# A nanobody interface with LptE

The target is the LPS-assembly lipoprotein LptE from Oceanospirillum.

Target sequence: MFRIITKGSAAVLLALLVSSCGFQLRGSAGFPAELSPLHLSSQANTLYNALSTQLRQGGVVLDDQTENAHWRLWLSEVRHSKKQTTYTSGASSYDLQSEVDFQLLNKAGKAVTALRTLRTSRTYTSNDNLYSEASDIAALRFEMERDLASRISRQLSQTQLPKPEQDQP

Starting nanobody, numbered sequentially along the chain: QVQLQESGGGLVQPGGSLRLSCIASGRTSSIFSMGWFRQVPGKERTFVSGIYSSVGFTYYVNSVKGRFTISRDRAKNTVYLQMNSLKPEDTAVYYCAAKGLTSAKLYWGQGTQVTVSS

Folding the sequences together gives this model.
């Protein structure tokens, strides 16, 4: 009686192992364990909510106090620009750009990565009445900041960090 | 082309609630934003609230913040405006509008009357 159970279990386990390789490569953004605990600088930064959510969902332990964290992620303010590109009767077109600088620091405040700048852009055409331009641009900037946060998260997931005991003799 | 159909207007007492609906049909994949405007007779249409299809971002003018909630049912191509704590000043014809990202064209519904009477 147990032979049927044993044979079925082995086949199912083997099939699951083969199937899961593709999903692991696409569905899981593992962060290095050495990234935790992390202090994410400046709660007033407009990226803070999106970035902290993505980091926590990926298993990074965030700490509000720098002395409790092994690393600090420094962020500049997000820099927005709007350049009018064309004029037509009843419409203006814009190039919207957002950028941010970021760098990982150790507990002593020394850089452990190069300073990096990320940029994203969108195009937008307004109506001459401008009834919703401010609202539309705010929505696009919200989308662009989420894009920047995702790119920072991806770069952090690929960062090579020393283990917490790297100064061990 | 996009066609918009509003419903849900009516007569309510101050402090009451109404829920407006706007069903979009046609080339709805081109829509970037949908929203609500209102017009008092003899005055221009004014923006009330907007919702953005790709990110769930919502926007309200100050006079309706905390009282009105805009939402969307993507499966029905429908945008709602839940209006609570209604005041006589909210009396107007309410219009649904839609716009694409890279086009200045606005699409309008026919409007629905909201009357708040004391």
């Amino acid at each position: 009686m147990f032979r049927i159970i044993t044979k079925g279990s082995a086949a199912v386990l083997l099939a699951l192992l083969v199937s899961s390789c593709g999903f692991q490569l696409r569905g899981s953004a593992g962060f290095p364990a050495e990234l935790s605990p992390l202090h994410l600088s400046s709660q007033a930064n407009t990226l803070y909510n999106a970035l902290s959510t993505q980091l926590r969902q990926g298993g990074v332990v965030l700490d509000d106090q720098t002395e409790n964290a092994h690393w600090r992620l420094w962020l500049s303010e997000v820099r927005h620009s709007k350049k009018q590109t064309t004029y037509t009767s009843g419409a203006s077109s814009y190039d919207l750009q957002s950028e941010v600088d970021f760098q990982l620091l150790n507990k002593a405040g020394k850089a452990v990565t190069a300073l990096r700048t990320l940029r994203t852009s969108r195009t937008y055409t307004s109506n001459d009445n401008l009834y919703s331009e401010a609202s539309d641009i705010a929505a696009l900037r919200f989308e662009m900041e989420r894009d920047l946060a995702s790119r920072i998260s991806r770069q952090l997931s690929q960062t090579q960090l020393p283990k917490p005991e790297q100064d061990q003799p | 082309q996009v066609q918009l159909q509003e419903s849900g207007g009516g007569l309510v007492q101050p402090g009451g609630s109404l829920r407006l609906s706007c069903i979009a049909s046609g080339r709805t994949s081109s829509i970037f934003s949908m929203g609500w405007f209102r017009q008092v007779p003899g005055k221009e249409r004014t923006f009330v609230s907007g919702i953005y299809s790709s990110v769930g971002f919502t926007y309200y003018v100050n006079s309706v913040k905390g009282r009105f909630t805009i939402s969307r049912d993507r499966a029905k191509n429908t945008v709602y405006l839940q209006m609570n704590s209604l005041k006589p000043e909210d009396t107007a014809v309410y219009y649904c509008a839609a716009k694409g990202l890279t086009s200045a064209k606005l699409y309008w519904g026919q409007g629905t009357q909201v009357t708040v009477s004391s």

All structures and binding effects here are computed predictions, and none comes from an experiment.

## CDR3 and CDR2 against the strand, loop and helix

The S103->K variant looks, in the prediction, like neither a better nor a worse binder than the starting design. Binder S103 in CDR3 only grazes target T125, on a strand, and lysine does the same. The added length and charge find no partner, so the starting design remains the template, the best design so far on which each variant is built.

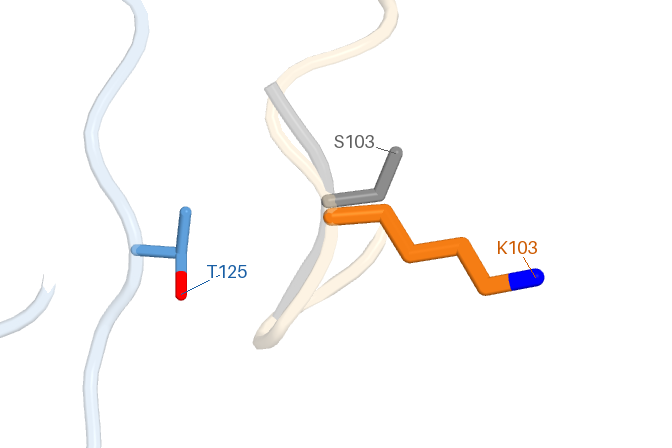
Binder mutation S103->K beside target T125, with the old side chain in gray, the new one in orange and target residues in blue. These views use one predicted model apiece and draw its polar contacts as dashes; the text counts only contacts that most of the models share.

Following F57->Q, the target is predicted to be bound worse than by the template. Binder F57 in CDR2 lies against A138, A139 and F142 on the target helix. The glutamine variant has no reliable pose, so its contacts are unknown. A flexible, polar amide is probably a poor substitute for a ring on this nonpolar patch, and F57 stays.

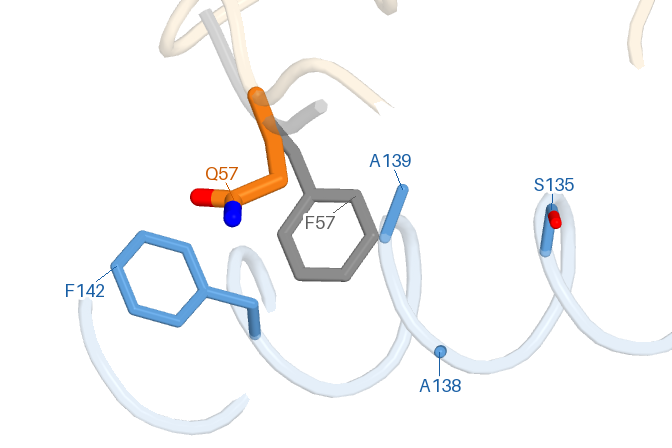
Binder mutation F57->Q with target S135, A138, A139 and F142.

The V55->A/L106->R variant is modelled as a better binder than the template. In CDR2, V55 touches target F142 and E143, while the smaller alanine keeps only F142. In CDR3, L106 rests on target N127, whereas arginine forms salt bridges with D128 and D136 and a hydrogen bond to S132. Binder Y52 also gains a hydrogen bond to the backbone of target S135, and binder A104 now packs against N127.

A long, positive side chain suits this acidic spot between loop and helix, which makes arginine a plausible source of the gain. Neither mutation is tested alone, however, so the credit belongs to the pair. Both enter the template.

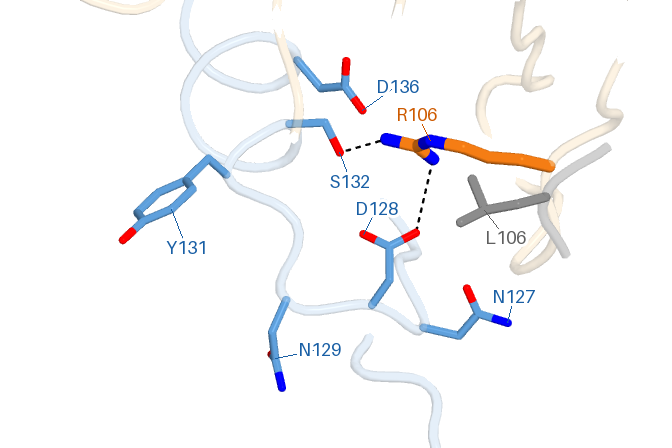
Binder mutation L106->R with target N127, D128, N129, Y131, S132 and D136.

Computed for L101->F: weaker binding to the target. Binder L101 in CDR3 makes a nonpolar contact with L140 on the target helix, and the variant cannot be placed with confidence. Phenylalanine is also hydrophobic, so the likelier problem is shape: a broad, rigid ring may not fit where leucine does. The template keeps L101.

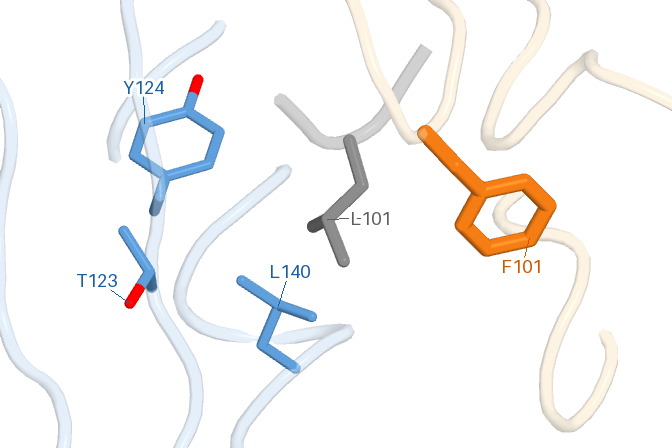
Binder mutation L101->F, with the variant laid onto the earlier pose, near target T123, Y124 and L140.

The Y59->L/R106->V variant looks like a worse binder than the template in the prediction. Binder Y59 in CDR2 sits against target S135, and R106 supplies the links to D128, D136 and S132. No dependable pose emerges for the variant. Valine can form neither salt bridges nor side-chain hydrogen bonds, which could explain the loss, but the leucine may contribute too. Neither mutation is kept.

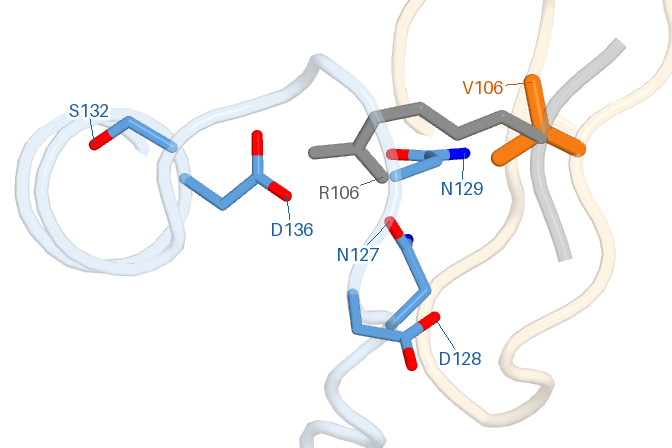
Binder mutation R106->V with target N127, D128, N129, S132 and D136.

## CDR2 around target S135

Following Y52->N, the target is expected to be bound about as well as by the template. Binder Y52 in CDR2 hydrogen-bonds to the side chains and backbone of target S135 and D136, and packs against both residues and A139. Asparagine retains a hydrogen bond to S135 and the contact with A139.

The pose shifts, bringing binder A55 against target A139, Y59 against Y131 and K99 against N127. Meanwhile, binder F47 leaves target S132 and S135, and R106 loses its bond to S132. These exchanges may roughly cancel, and Y52 stays in the template.

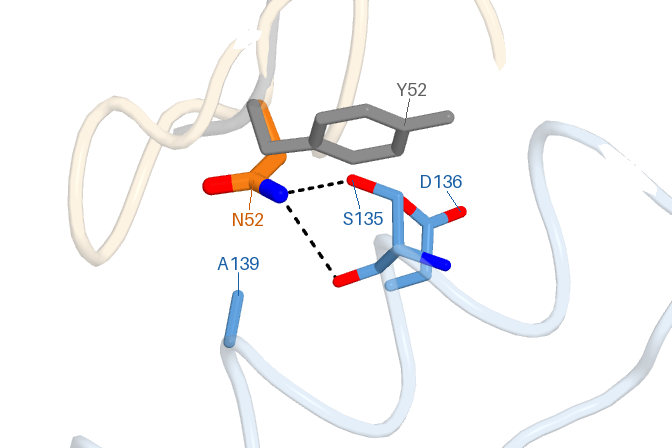
Binder mutation Y52->N, with the old binder laid onto the new pose, near target S135, D136 and A139.

The Y59->I variant is predicted to be about as good a binder as the template. Isoleucine keeps the tyrosine's contact with target S135 and adds one with Y131 in the loop. In the shifted pose, binder S33 meets target L130, K99 meets D128, and the R106 backbone hydrogen-bonds to D128. Binder F47 loses S132 and S135, and Y52 loses its bond to the S135 backbone. Position 59 apparently does not require an aromatic ring, but the template is unchanged.

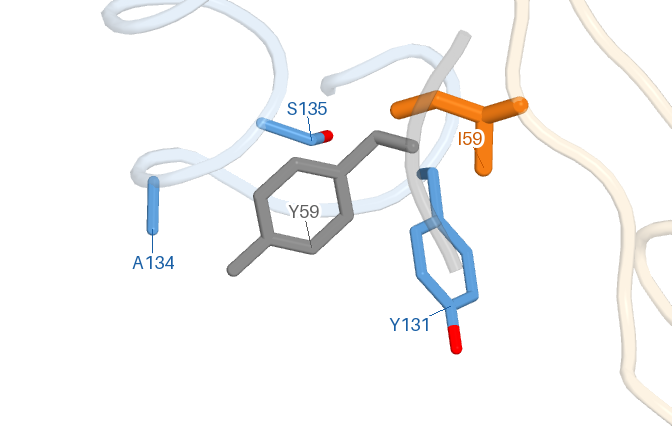
Binder mutation Y59->I with target Y131, A134 and S135.

## Side chains facing target A139, L140 and F142

Computed for F57->K: much weaker binding to the target. The ring that covers target A138, A139 and F142 is gone, and the variant's placement is uncertain. Lysine has a hydrocarbon stem, but its charged tip is probably unwelcome on this nonpolar surface. The mutation is dropped.

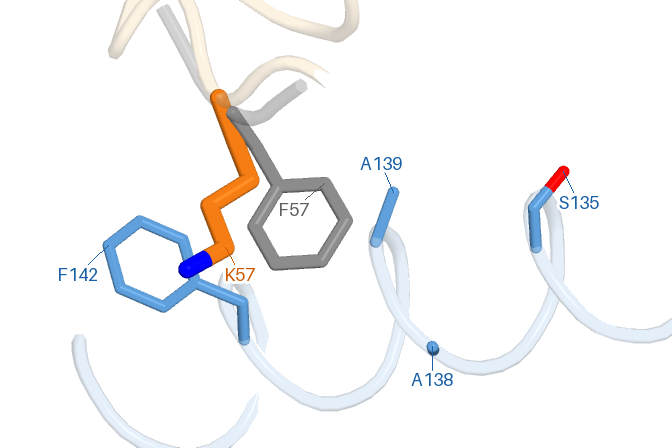
Binder mutation F57->K with target S135, A138, A139 and F142.

The F57->I/T102->P variant is modelled as a far worse binder than the template. Besides replacing the ring on the target helix, it changes a CDR3 threonine that only brushes target T125. There is no trustworthy pose to inspect. Isoleucine is nonpolar but lacks a flat face, while proline restricts the backbone and could distort CDR3. Either or both may be responsible, and neither is kept.

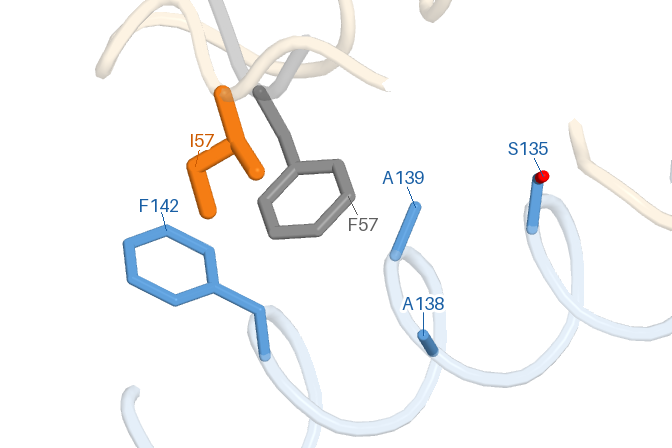
Binder mutation F57->I with target S135, A138, A139 and F142.

Following F57->S, the target is predicted to be bound far worse than by the template. Again the model does not settle on a pose. Serine is short and polar, and is unlikely to cover A138, A139 and F142 as phenylalanine does. F57 is retained.

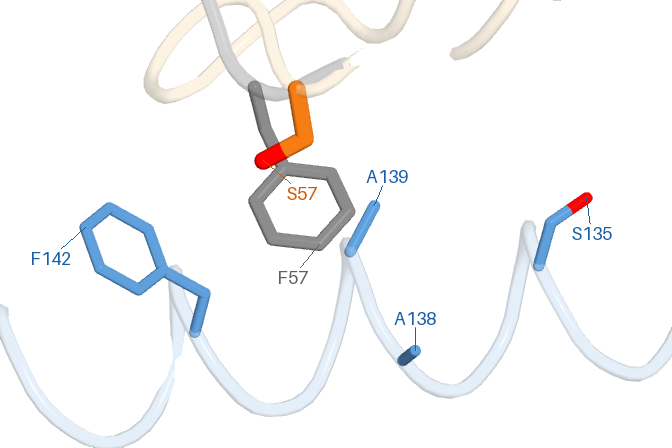
Binder mutation F57->S with target S135, A138, A139 and F142.

The F57->G variant is expected to be a worse binder than the template and is not kept. Glycine leaves no side chain for the same helix patch, and the pose is unresolved. The available contacts do not explain why the loss is smaller than with serine or lysine. What all the replacements share is removal of the aromatic ring, which suggests that its broad nonpolar surface matters.

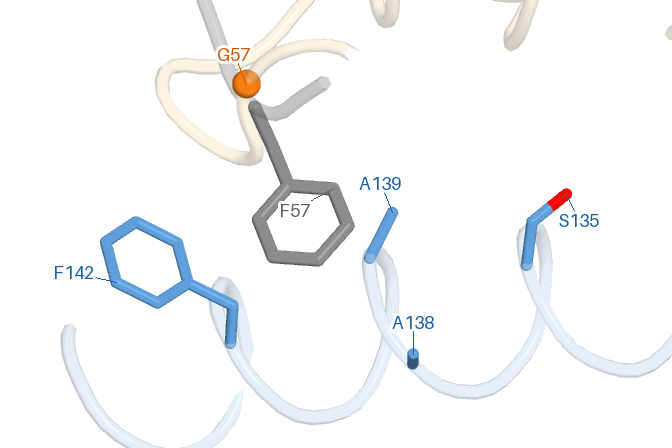
Binder mutation F57->G with target S135, A138, A139 and F142.

Computed for Y59->S/L101->F: much weaker binding to the target. The template's Y59 packs against target S135 and its L101 against L140, but the variant gives no reliable geometry. L101->F alone causes a smaller predicted loss on this same template, so serine at position 59 seems to add harm, at least in this combination. It may be too small to maintain the packing. Both mutations are discarded.

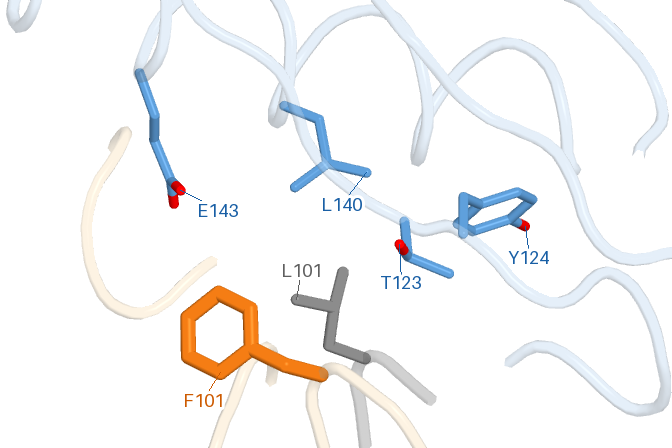
Binder mutation L101->F with target T123, Y124, L140 and E143.

## CDR2 and CDR1 along the helix

The S54->F variant looks, by computation, like a far better binder than the template. Binder S54 in CDR2 touches target E143 and hydrogen-bonds to it. Phenylalanine gives up that bond and spreads across A139, F142 and E143. The backbone of binder A55 gains a hydrogen bond to target R146, while A55 loses its contact with F142, A104 its packing on N127, and R106 its salt bridge with D136.

Covering more of the helix with a ring, next to the patch under F57, appears to outweigh those losses. An exposed hydrogen bond competes with water and can be worth less than buried nonpolar surface. F54 joins the template.

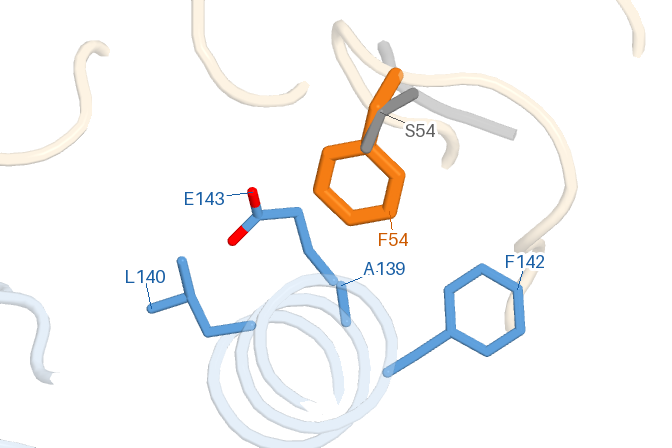
Binder mutation S54->F with target A139, L140, F142 and E143.

Following Y59->H, the target is predicted to be bound better than by the template. Here binder Y59 packs against target S135 and A138, whereas histidine packs against Y131 and S135 and hydrogen-bonds to S135. As the pose shifts, binder F47 trades S132 and S135 for L130, F54 trades A139 for R146, and A55 reaches A139.

Isoleucine also reached Y131 on the earlier template without a predicted gain. Histidine's advantage may therefore lie in combining packing with a hydrogen bond, though the change of pose could also contribute. H59 is carried forward.

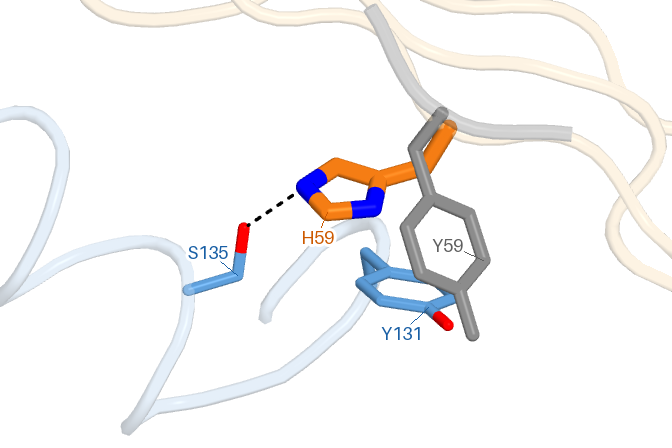
Binder mutation Y59->H, with the old binder laid onto the new pose, near target Y131 and S135.

The Y52->S variant is modelled as a far worse binder than the template. Serine preserves the hydrogen bonds to target S135 and D136 and still touches S135, but loses the tyrosine's packing on D136 and A139. The pose moves: binder S33 bonds to target D136, F57 meets A138 and H59 meets A134, while framework residues F37 and F47 lose L130 and F54 loses F142.

Hydrogen bonds alone seem insufficient here. Asparagine, tolerated on an earlier template, still reached A139, so filling that space may matter. Y52 stays.

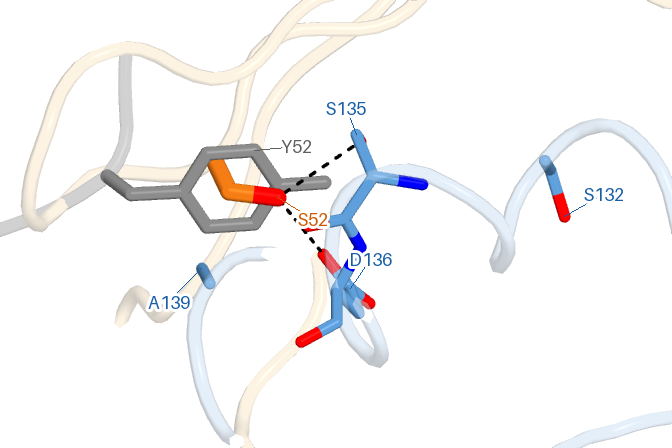
Binder mutation Y52->S with target S132, S135, D136 and A139.

Computed for I31->T: much weaker binding to the target. Binder I31 in CDR1 has no consistent target contact, while threonine touches L140. Binder L101 gains a contact with target D136, but F32 loses D136 and L140, and T102 loses T123. Isoleucine may help hold CDR1 so that the neighbouring F32 meets the helix, a role that direct contacts would not reveal. The mutation is not kept.

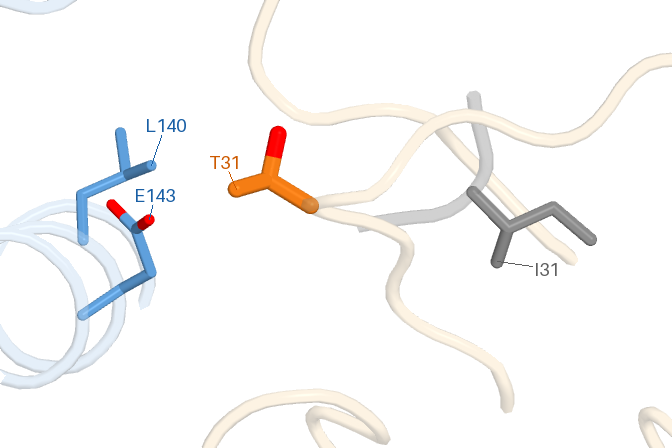
Binder mutation I31->T, with the old binder laid onto the new pose, near target L140 and E143.

## The resulting interface

The best design overall carries S54->F/V55->A/Y59->H/L106->R. It is predicted to bind far better than the starting nanobody, and its interface is modelled with confidence.

Final sequence: QVQLQESGGGLVQPGGSLRLSCIASGRTSSIFSMGWFRQVPGKERTFVSGIYSFAGFTHYVNSVKGRFTISRDRAKNTVYLQMNSLKPEDTAVYYCAAKGLTSAKRYWGQGTQVTVSS

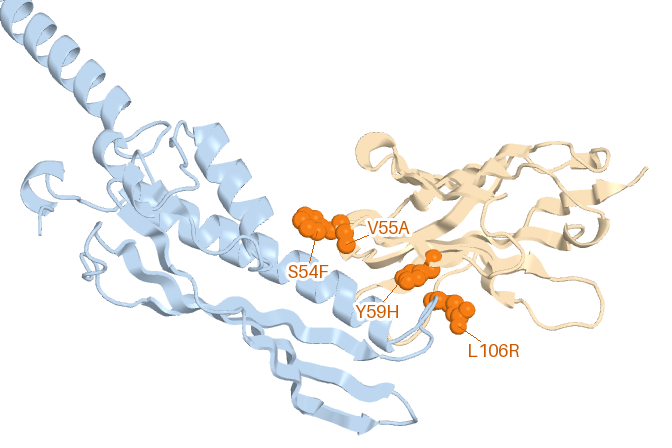
The whole final complex, with the target in pale blue, the binder in pale orange and the side chains that differ from the start as orange spheres.

On the target helix, the predictions favor aromatic side chains at binder positions 54 and 57. F54 covers target F142, E143 and R146, while F57 and the small A55 meet A139 and F142. Around target S135, they favor side chains that both pack and hydrogen-bond: Y52 against S135, D136 and A139, and H59 against Y131 and S135.

At the target loop, they favor a long, positive residue at binder position 106, where arginine pairs with D128, although its effect is never isolated. Binder F37 and F47 pack against target L130, and F47 also meets Y131. In CDR3, K99, L101, T102 and A104 make hydrogen bonds involving backbone atoms along target T125 and N127. Leucine suits position 101, against target Y124 and L140, and isoleucine at position 31 may support F32 against D136 and L140.

The predictions argue against removing the ring at binder position 57, shrinking 52 to serine, enlarging 101 to phenylalanine or placing threonine at 31. Serine or leucine at 59, proline at 102 and valine at 106 appear only in unfavorable pairs, so they call for caution. Lysine at 103 brings no predicted benefit.